A Helical Minibinder Against a DUF4097 Domain

How does a small protein hold on to a row of beta strands? The site we are looking at, on a DUF4097 domain-containing protein from unclassified Chloroflexota, mixes short valines and threonines with long, charged arginines, a few acids and a tryptophan in a loop. A binder has to cover the nonpolar parts while leaving the charged groups either a partner or access to water.

Here is the target: MSDQPVVLPMPGHAELRLTTRAGRVAVTAEERPDVLIESDGPLEDRVEADATGRISVRSPWGGSARLDVRCPAGTDLVVGTVAGKVELRGQLGTVRVTTVSGSVEIDRAEEVDVRTVAGNIEVARSAGRCRLQTTSGRATCGSAGDAEMSTMSGQIRLDGATGSVRAHSASGKVEVGIRGQGDVAVQTMSGSVRVEVPQGLRPAMRLKSLVGRPRCECEEGDDCRITVQSLSGKIEVVCAS

And here is our starting binder, with 72 residues and three helices: SFTEDEAKELPKKAIEAAEKDEKAREKFDEAFEEFLDDVYGSDDDDEWNFKNHKAMQKFLQELKEIIEEAEQ

Co-folded model of the target and the binder:
């Protein structure tokens, strides 16, 4: 048995695939030419590289509670787990995470796609597309290019997108913002909706709720479109100062 | 349909069962591989959302069956 790290060269088109069942997965993107894989259990026969430059790590049964990976900045990453915590730090390329339960934290990536059933999702920055889906739990994104965020129950929060925003929820608060002139579409059954737009933006707005009157601070125009549909819930469109 | 509590508890119980039983371990690994193939293999964004929800419910049902067999 060996607890020694595994070090592999990382060619320019390499992708990391990490498959676990439970425990903690931590990936740190940093300045380096290779991939360092560490675990609190044996790594023998758990690491494979194929002809396309894809590196795969799969947990054995009875294996470790922890998987730590250090990789080059900009590495593409695919993580699959069932009940584990996923923490991704530094600047990654395209990131896809699938879990059933457990929290997902992502620092920075070029693109993000996270899918879970019962868990919280937090992304600090996605330069391009950010797609966050959960059935229950909170989905939070600091900044994105284009954003698509959905839950059945739970809160959705997007601090700002440079492109368009789509948000869907059955219940729970939806707070989204844009920093450019992208379109915003929000659909909910219940729960309040708040849309924040840049100072001076003049959107075309269609705000519809069966309960109450939508509130809007912005002057109307045709710079972009904001559509919010709700069965019940407060709708508010505000301009950032 | 599965509740949030079931989505958290079924994986724990199924993993515990598979740690003790080689047959349950094989079933778990086969179900998980199929689940990941279903999720990772979708190229259509609209169909992906619908397909992935079905894949997750199918996986959770298989975990429930693994647990029930181990309790017999």
């Amino acid at each position: 048995m060996s607890d020694q790290p595994v070090v592999l060269p990382m060619p320019g088109h390499a992708e990391l695939r990490l498959t676990t069942r439970a425990g903690r997965v931590a990936v740190t993107a940093e300045e380096r030419p290779d991939v360092l894989i560490e675990s609190d259990g044996p790594l023998e026969d758990r690491v494979e590289a194929d002809a396309t430059g894809r590196i795969s790590v799969r947990s054995p049964w009875g294996g470790s509670a922890r998987l730590d990976v250090r990789c080059p900045a900009g590495t593409d990453l695919v993580v699959g787990t069932v009940a584990g915590k996923v923490e991704l730090r530094g600047q990654l390329g395209t990131v896809r995470v699938t879990t059933v339960s457990g929290s997902v934290e992502i620092d920075r990536a070029e693109e993000v796609d996270v899918r879970t059933v019962a868990g919280n999702i937090e992304v600090a920055r996605s330069a391009g597309r950010c797609r966050l889906q959960t059935t229950s739990g909170r989905a939070t994104c600091g900044s994105a290019g284009d954003a698509e965020m959905s839950t059945m129950s739970g809160q959705i929060r997007l601090d700002g997108a440079t492109g368009s925003v789509r948000a869907h929820s059955a219940s729970g608060k939806v707070e989204v913002g844009i920093r450019g002139q992208g379109d915003v579409a929000v659909q909910t059954m219940s729960g309040s909706v708040r849309v924040e737009v840049p100072q001076g933006l003049r959107p075309a707005m269609r705000l519809k709720s069966l309960v109450g009157r939508p509130r809007c601070e912005c002057e109307e125009g045709d710079d972009c479109r904001i559509t919010v549909q709700s069965l019940s819930g407060k709708i508010e469109v505000v301009c950032a100062s | 349909s599965f509740t949030e509590d079931e989505a958290k508890e079924l994986p724990k119980k199924a993993i515990e069962a598979a740690e003790k039983d080689e047959k349950a371990r094989e079933k778990f690994d086969e179900a998980f591989e199929e689940f990941l193939d279903d999720v990772y293999g979708s190229d259509d964004d609209d169909e992906w959302n619908f397909k992935n929800h079905k894949a997750m419910q199918k996986f959770l049902q298989e975990l429930k069956e693994i647990i029930e067999e181990a309790e017999q």

All the structures and binding outcomes we will discuss are computed by a prediction model, and none is measured. A script chooses each swap, and we compare each mutant with the best design so far, which we call the reference.

We begin in the binder's first helix with A18K, which is predicted to be harmful. In the reference, the alanine rests against the target's W61. With lysine there, the model cannot place the binder with confidence, so we have no new contacts to read. A long, charged side chain probably fits badly where a methyl group meets an aromatic ring.

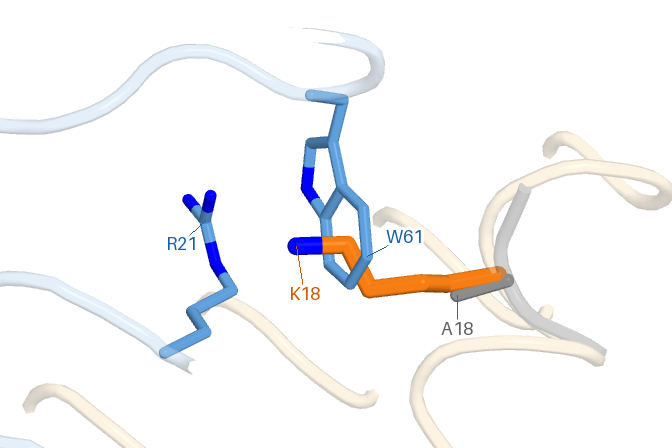
A18K near target R21 and W61, with the mutant laid onto the earlier pose; in close-ups the old side chain is gray, the new one orange and target residues blue. Each close-up shows one of several predicted models, with close polar atoms joined by dashes; a bond that most other predictions lack is treated as absent in the text.

R25M, in the second helix, is predicted to be harmless, but brings no gain and is not kept. Arginine and methionine both lie against the target's W61, which suggests that the hydrocarbon part of the side chain supplies this contact and the charge is dispensable. The binder's E19 loses a hydrogen bond to the target backbone at G62, at no evident cost.

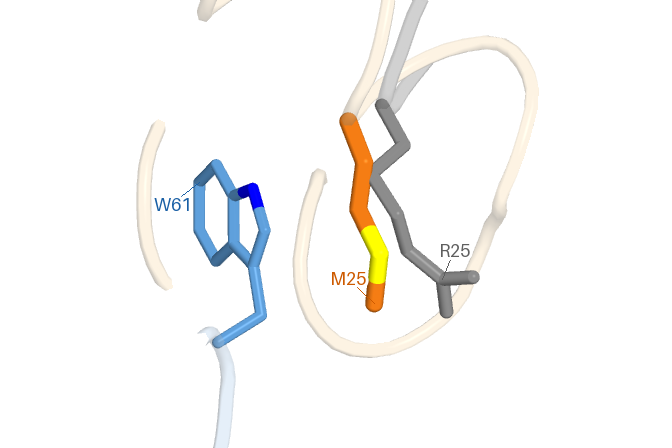
R25M beside target W61.

A turn along that helix, F28K makes the design less likely to bind, by the model. The phenylalanine sits among the target's R21, W61 and V82, and the lysine mutant has no reliable bound arrangement. We can infer that lysine lacks the broad nonpolar face needed to cover these loop residues, and that its positive charge is unwelcome beside R21.

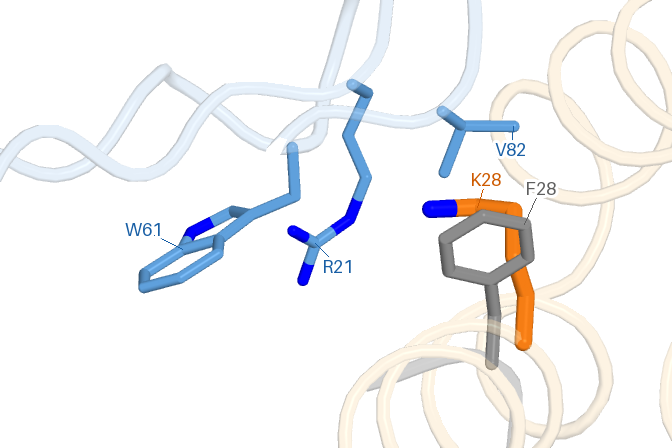
F28K with target R21, W61 and V82.

F32S, also in the second helix, is predicted to weaken binding. This ring covers the target's T19, T81 and V82, and with serine in its place the model is unsure where the binder belongs. Serine is probably too short to reach that surface. Our reference is still the starting design.

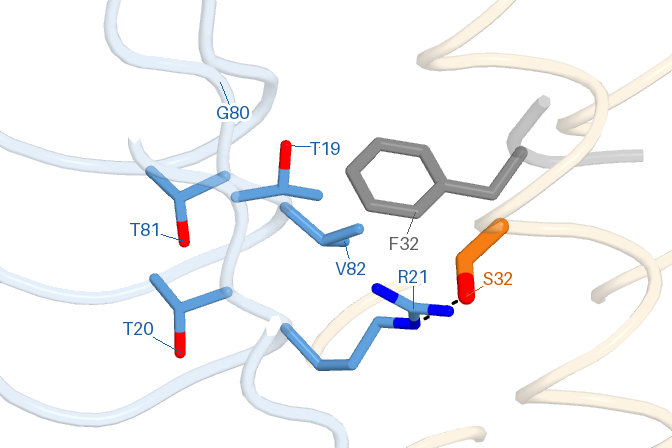
F32S with target T19, R21, T81, V82 and their neighbours.

Back in the first helix, the E4A mutant is expected to be a stronger binder. The glutamate leans on the target's S136, whereas alanine only grazes S136 and A118. So the contacts offer no clear explanation, though it may help to remove a charge that has no salt bridge to the target. We carry E4A forward in a new reference.

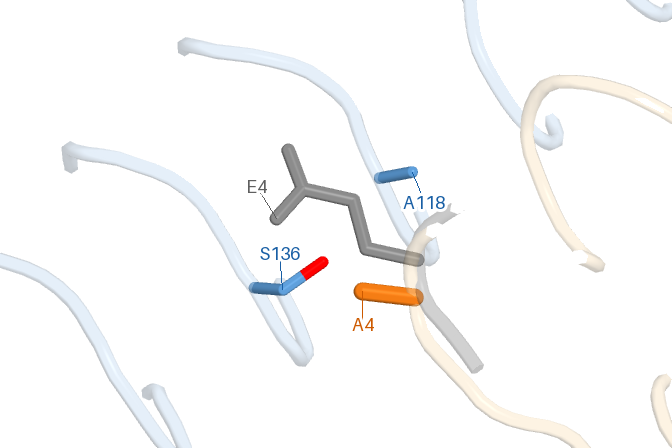
E4A near target A118 and S136.

Y40M, late in the second helix, is predicted to be harmful. Both side chains touch the target's V78, and the binder's L36 even gains a contact with target G80. Methionine may be a poor substitute for a ring with a polar tip, but the contacts themselves do not account for the decline.

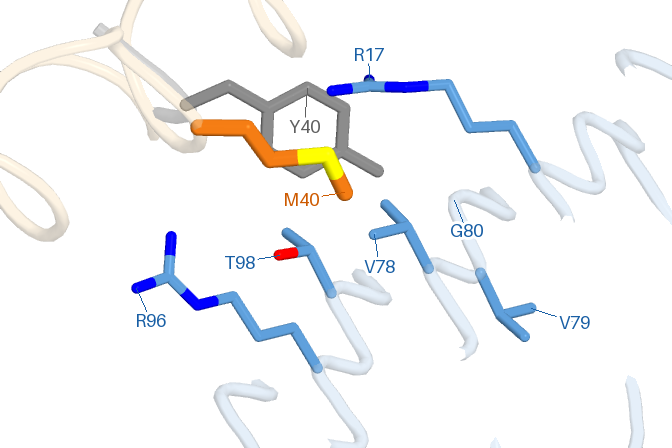
Y40M with target R17, V78, G80 and nearby strand residues.

Now we move to the loop between the second and third helices, where D43W is predicted to strengthen binding greatly. The aspartate has no lasting contact with the target. Tryptophan lies against the target's R96, D113 and R115, and its backbone forms a hydrogen bond with R131. Other binder residues join in: D44 makes a salt bridge with target R96, W48 reaches target E148, and M56 meets target R115.

Why would a large aromatic suit such a charged patch? Arginine has a hydrocarbon stem and a flat, positive head, and both pair well with an indole ring. That chemistry plausibly anchors the loop and extends the interface. D43W joins E4A in the reference.

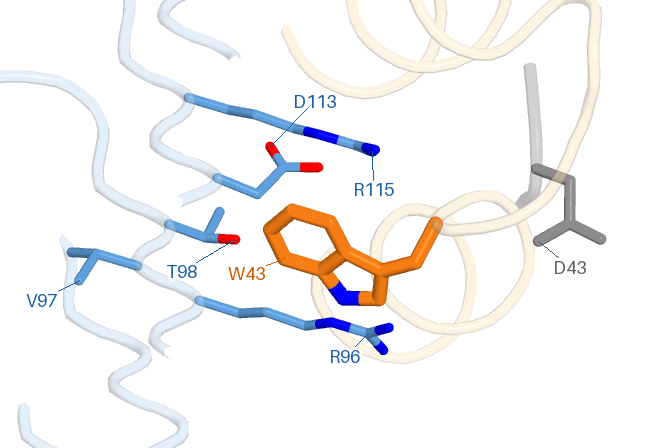
D43W with target R96, D113, R115 and their neighbours, the old binder laid onto the new pose.

F35L, in the second helix, leaves predicted binding about where it was. Phenylalanine covers the target's T98 and V100, while leucine just brushes V100, and the binder's P11 loses its own contact with that valine. Apparently the interface can spare some packing here. With nothing gained, we keep phenylalanine.

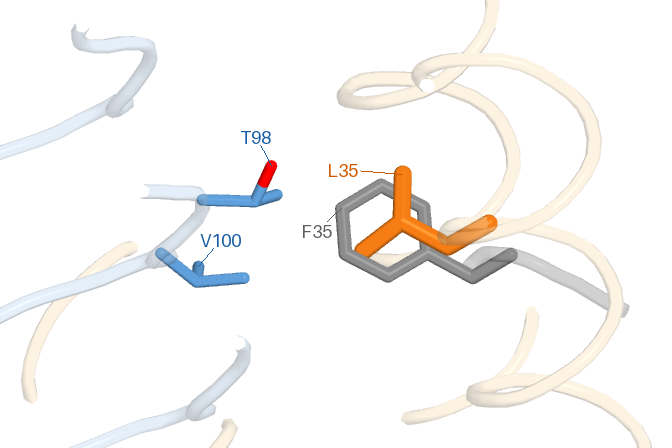
F35L beside target T98 and V100.

In the first helix, P11Q gives what is expected to be a far weaker binder. Proline nestles against the target's V82 and V100. Glutamine still touches both and adds a hydrogen bond to S101, but contacts shift across the interface. The binder's I15 moves from target R21 to V82, its F35 leaves target V100 and its M56 leaves target R115, while its L36 and V39 find new contacts. The longer, polar side chain may be disturbing how the whole binder sits. Notice that an extra hydrogen bond does not guarantee a better design.

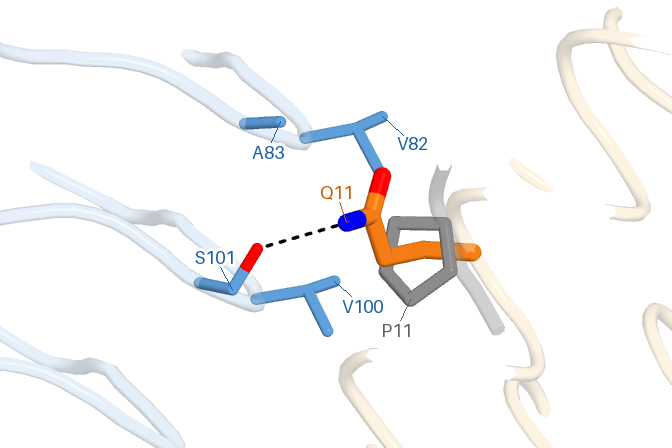
P11Q with target V82, A83, V100 and S101.

The loop swap D44P is predicted to weaken binding. Aspartate forms a salt bridge with the target's R96, which proline hardly reaches. The backbone hydrogen bond to target R131 also passes from the binder's W43 to its D45, and the binder's N52 loses its packing against target Q133. The lost charge pair is a likely cause, and proline's rigidity may reshape the loop as well.

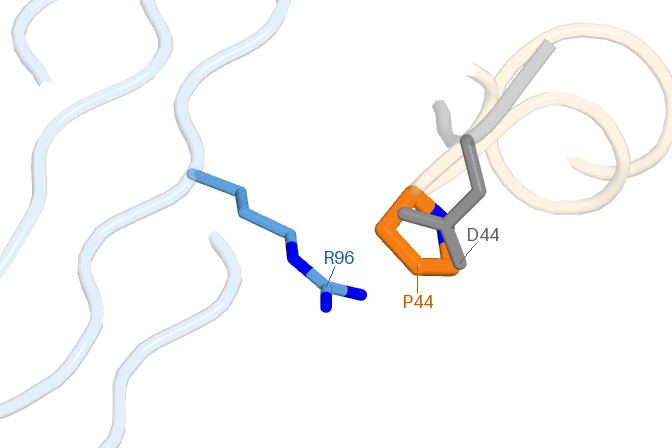
D44P beside target R96.

We return to the second helix with F32Q, which is predicted to be harmless. In the current reference the ring spans the target's T19, R21, T81 and V82. Glutamine keeps the V82 contact and hydrogen bonds to the backbone of T20, while a few contacts come and go elsewhere. Compare this with serine, although that was tried in an earlier reference: the position seems to accept a polar side chain if it is long enough to reach the target. The reference retains F32.

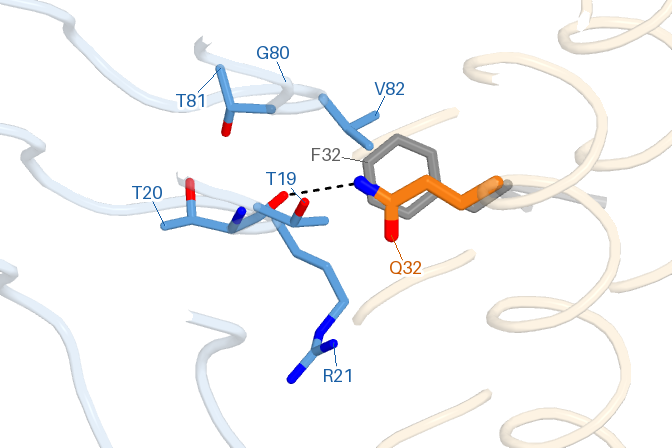
F32Q with target T19, T20, R21, G80, T81 and V82.

In the third helix, the W48Q mutant is less likely to bind, by the model. Tryptophan spreads across the target's R115, R131, Q133 and E148, and glutamine holds none of them consistently. The binder's W43 also loses its hydrogen bond to R131, and its N49 and N52 lose contacts with Q133. Here too, a broad ring appears to suit the long polar side chains of the strands, and it may steady its neighbours.

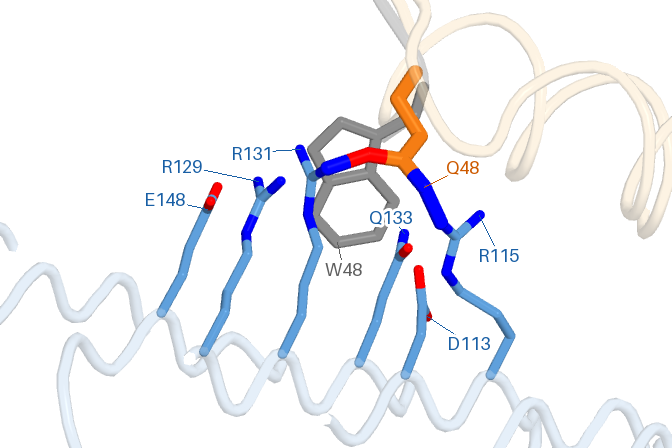
W48Q among target residues including R115, R131, Q133 and E148.

K8M, in the first helix, makes no real difference to predicted binding. Lysine touches the target's A118, and methionine touches both A118 and S101. Neither the charge nor the added contact seems to matter much, and lysine stays.

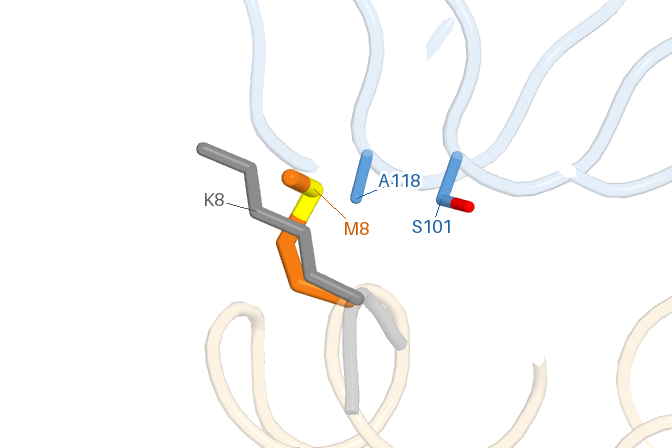
K8M near target S101 and A118.

N52T, in the third helix, is predicted to be helpful. Asparagine contacts the target's R115 and Q133 and hydrogen bonds to Q133. Threonine leaves Q133 and both rests against R115 and hydrogen bonds to it. Meanwhile, the binder's W43 trades its backbone bond to target R131 for a hydrogen bond to target D113. The compact side chain may let this region fit more closely around R115. We add N52T to the reference, alongside E4A and D43W.

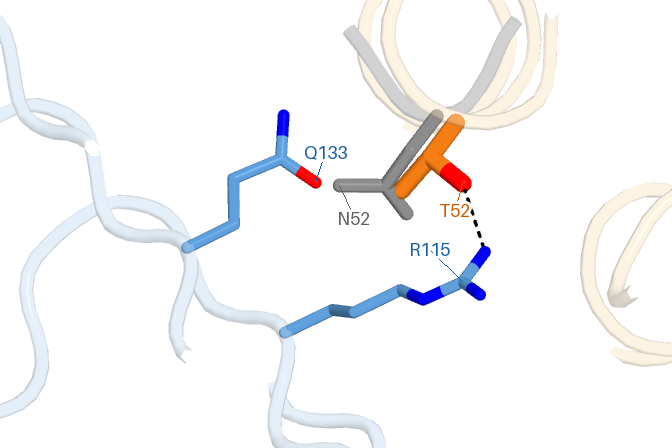
N52T with target R115 and Q133.

One turn further on, M56F is predicted to be harmless. Methionine lies along the target's R115, T116 and V117, and phenylalanine extends that coverage to T99 and V100. The binder's S42 gains a hydrogen bond to R115, but its W43 loses bonds to target D113 and R115, and its F35 loses V100. The gains and losses may simply cancel, and we keep methionine.

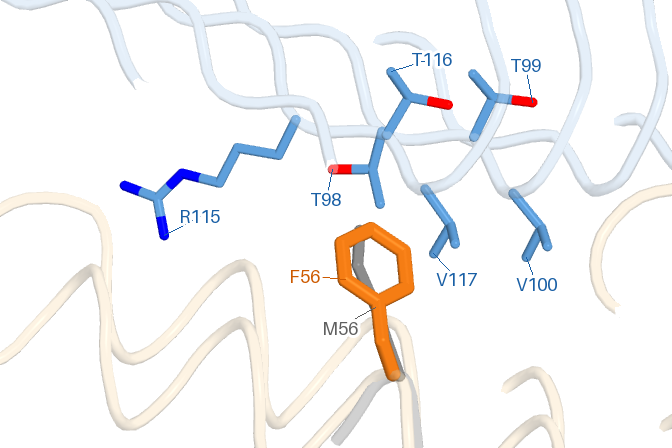
M56F with target T98, T99, V100, R115, T116 and V117.

With Y40E, in the second helix, the design is about as likely to bind as the reference, by the model. Tyrosine now touches the target's R17 as well as V78. Glutamate gives up that packing for a salt bridge with R17, and hydrogen bonds rearrange around the binder's loop. The charge pair may provide compensation that methionine could not, though the two swaps start from different references. Y40 remains.

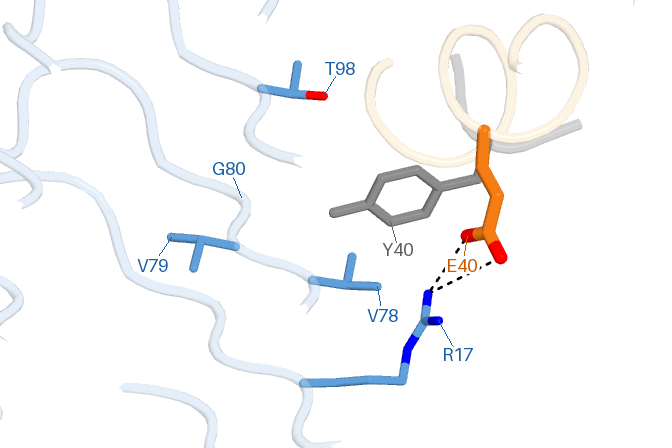
Y40E with target R17, V78, V79, G80 and T98.

The third-helix mutant L60T is expected to be a weaker binder. Leucine reaches the target's V100 and V117, while threonine makes no persistent contact. The binder's F2 picks up V117 and the loop's hydrogen bonds shift, evidently without making up the difference. Threonine is probably too short and polar to cover these valines, and it is also less suited to a helix.

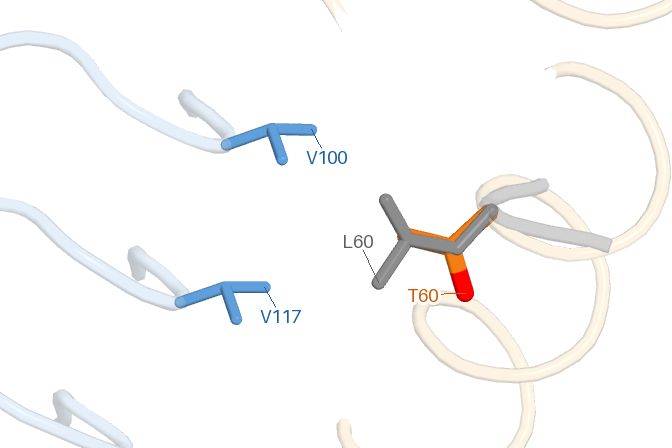
L60T near target V100 and V117.

M56E, in the same helix, is predicted to be neutral for binding. Compared with methionine, glutamate keeps the target's R115 and V117, drops T116 and adds a salt bridge with R115. The binder's W43, however, loses its hold on R115 and its hydrogen bond to D113, engaging target V97 and R131 instead. As with phenylalanine, a local gain seems to be offset nearby, and the reference is unchanged.

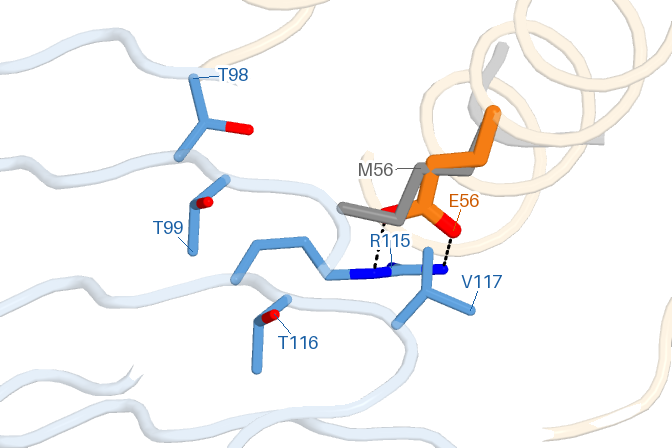
M56E with target T98, T99, R115, T116 and V117.

The best design overall therefore carries E4A, D43W and N52T. It is expected to be a far stronger binder than our starting point, and the model is confident about its interface.

Here is its sequence: SFTADEAKELPKKAIEAAEKDEKAREKFDEAFEEFLDDVYGSWDDDEWNFKTHKAMQKFLQELKEIIEEAEQ

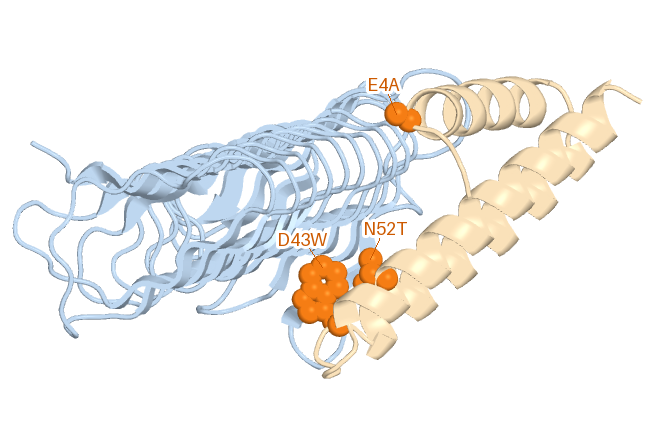
The whole final complex, with the target pale blue, the binder pale orange and the side chains that differ from the start as orange spheres.

So what does this target want from a binder? Over its charged strands, the predictions favor large aromatics, with tryptophans at binder positions 43 and 48 lying against the target's R96, R115 and R131. They favor supporting these with an aspartate at 44 to pair with R96 and a threonine at 52 to hydrogen bond to R115. At position 4, they prefer a small, neutral alanine to glutamate.

Over the target's loops, the predictions favor nonpolar side chains of suitable size: alanine at binder position 18 and phenylalanine at 28 against target W61, a compact proline at 11 against V82 and V100, and leucine at 60 against V100 and V117. Binder position 32 appears to need reach, from phenylalanine or glutamine, and 40 accepts tyrosine or glutamate but fares worse with methionine. Positions 8, 25, 35 and 56 tolerate the swaps tried.

By the model, we should avoid lysine at 18 or 28, glutamine at 11, proline at 44, and side chains at 32, 48 or 60 that fall short of the target. And we should judge any new hydrogen bond or salt bridge together with what it displaces elsewhere in the predicted interface.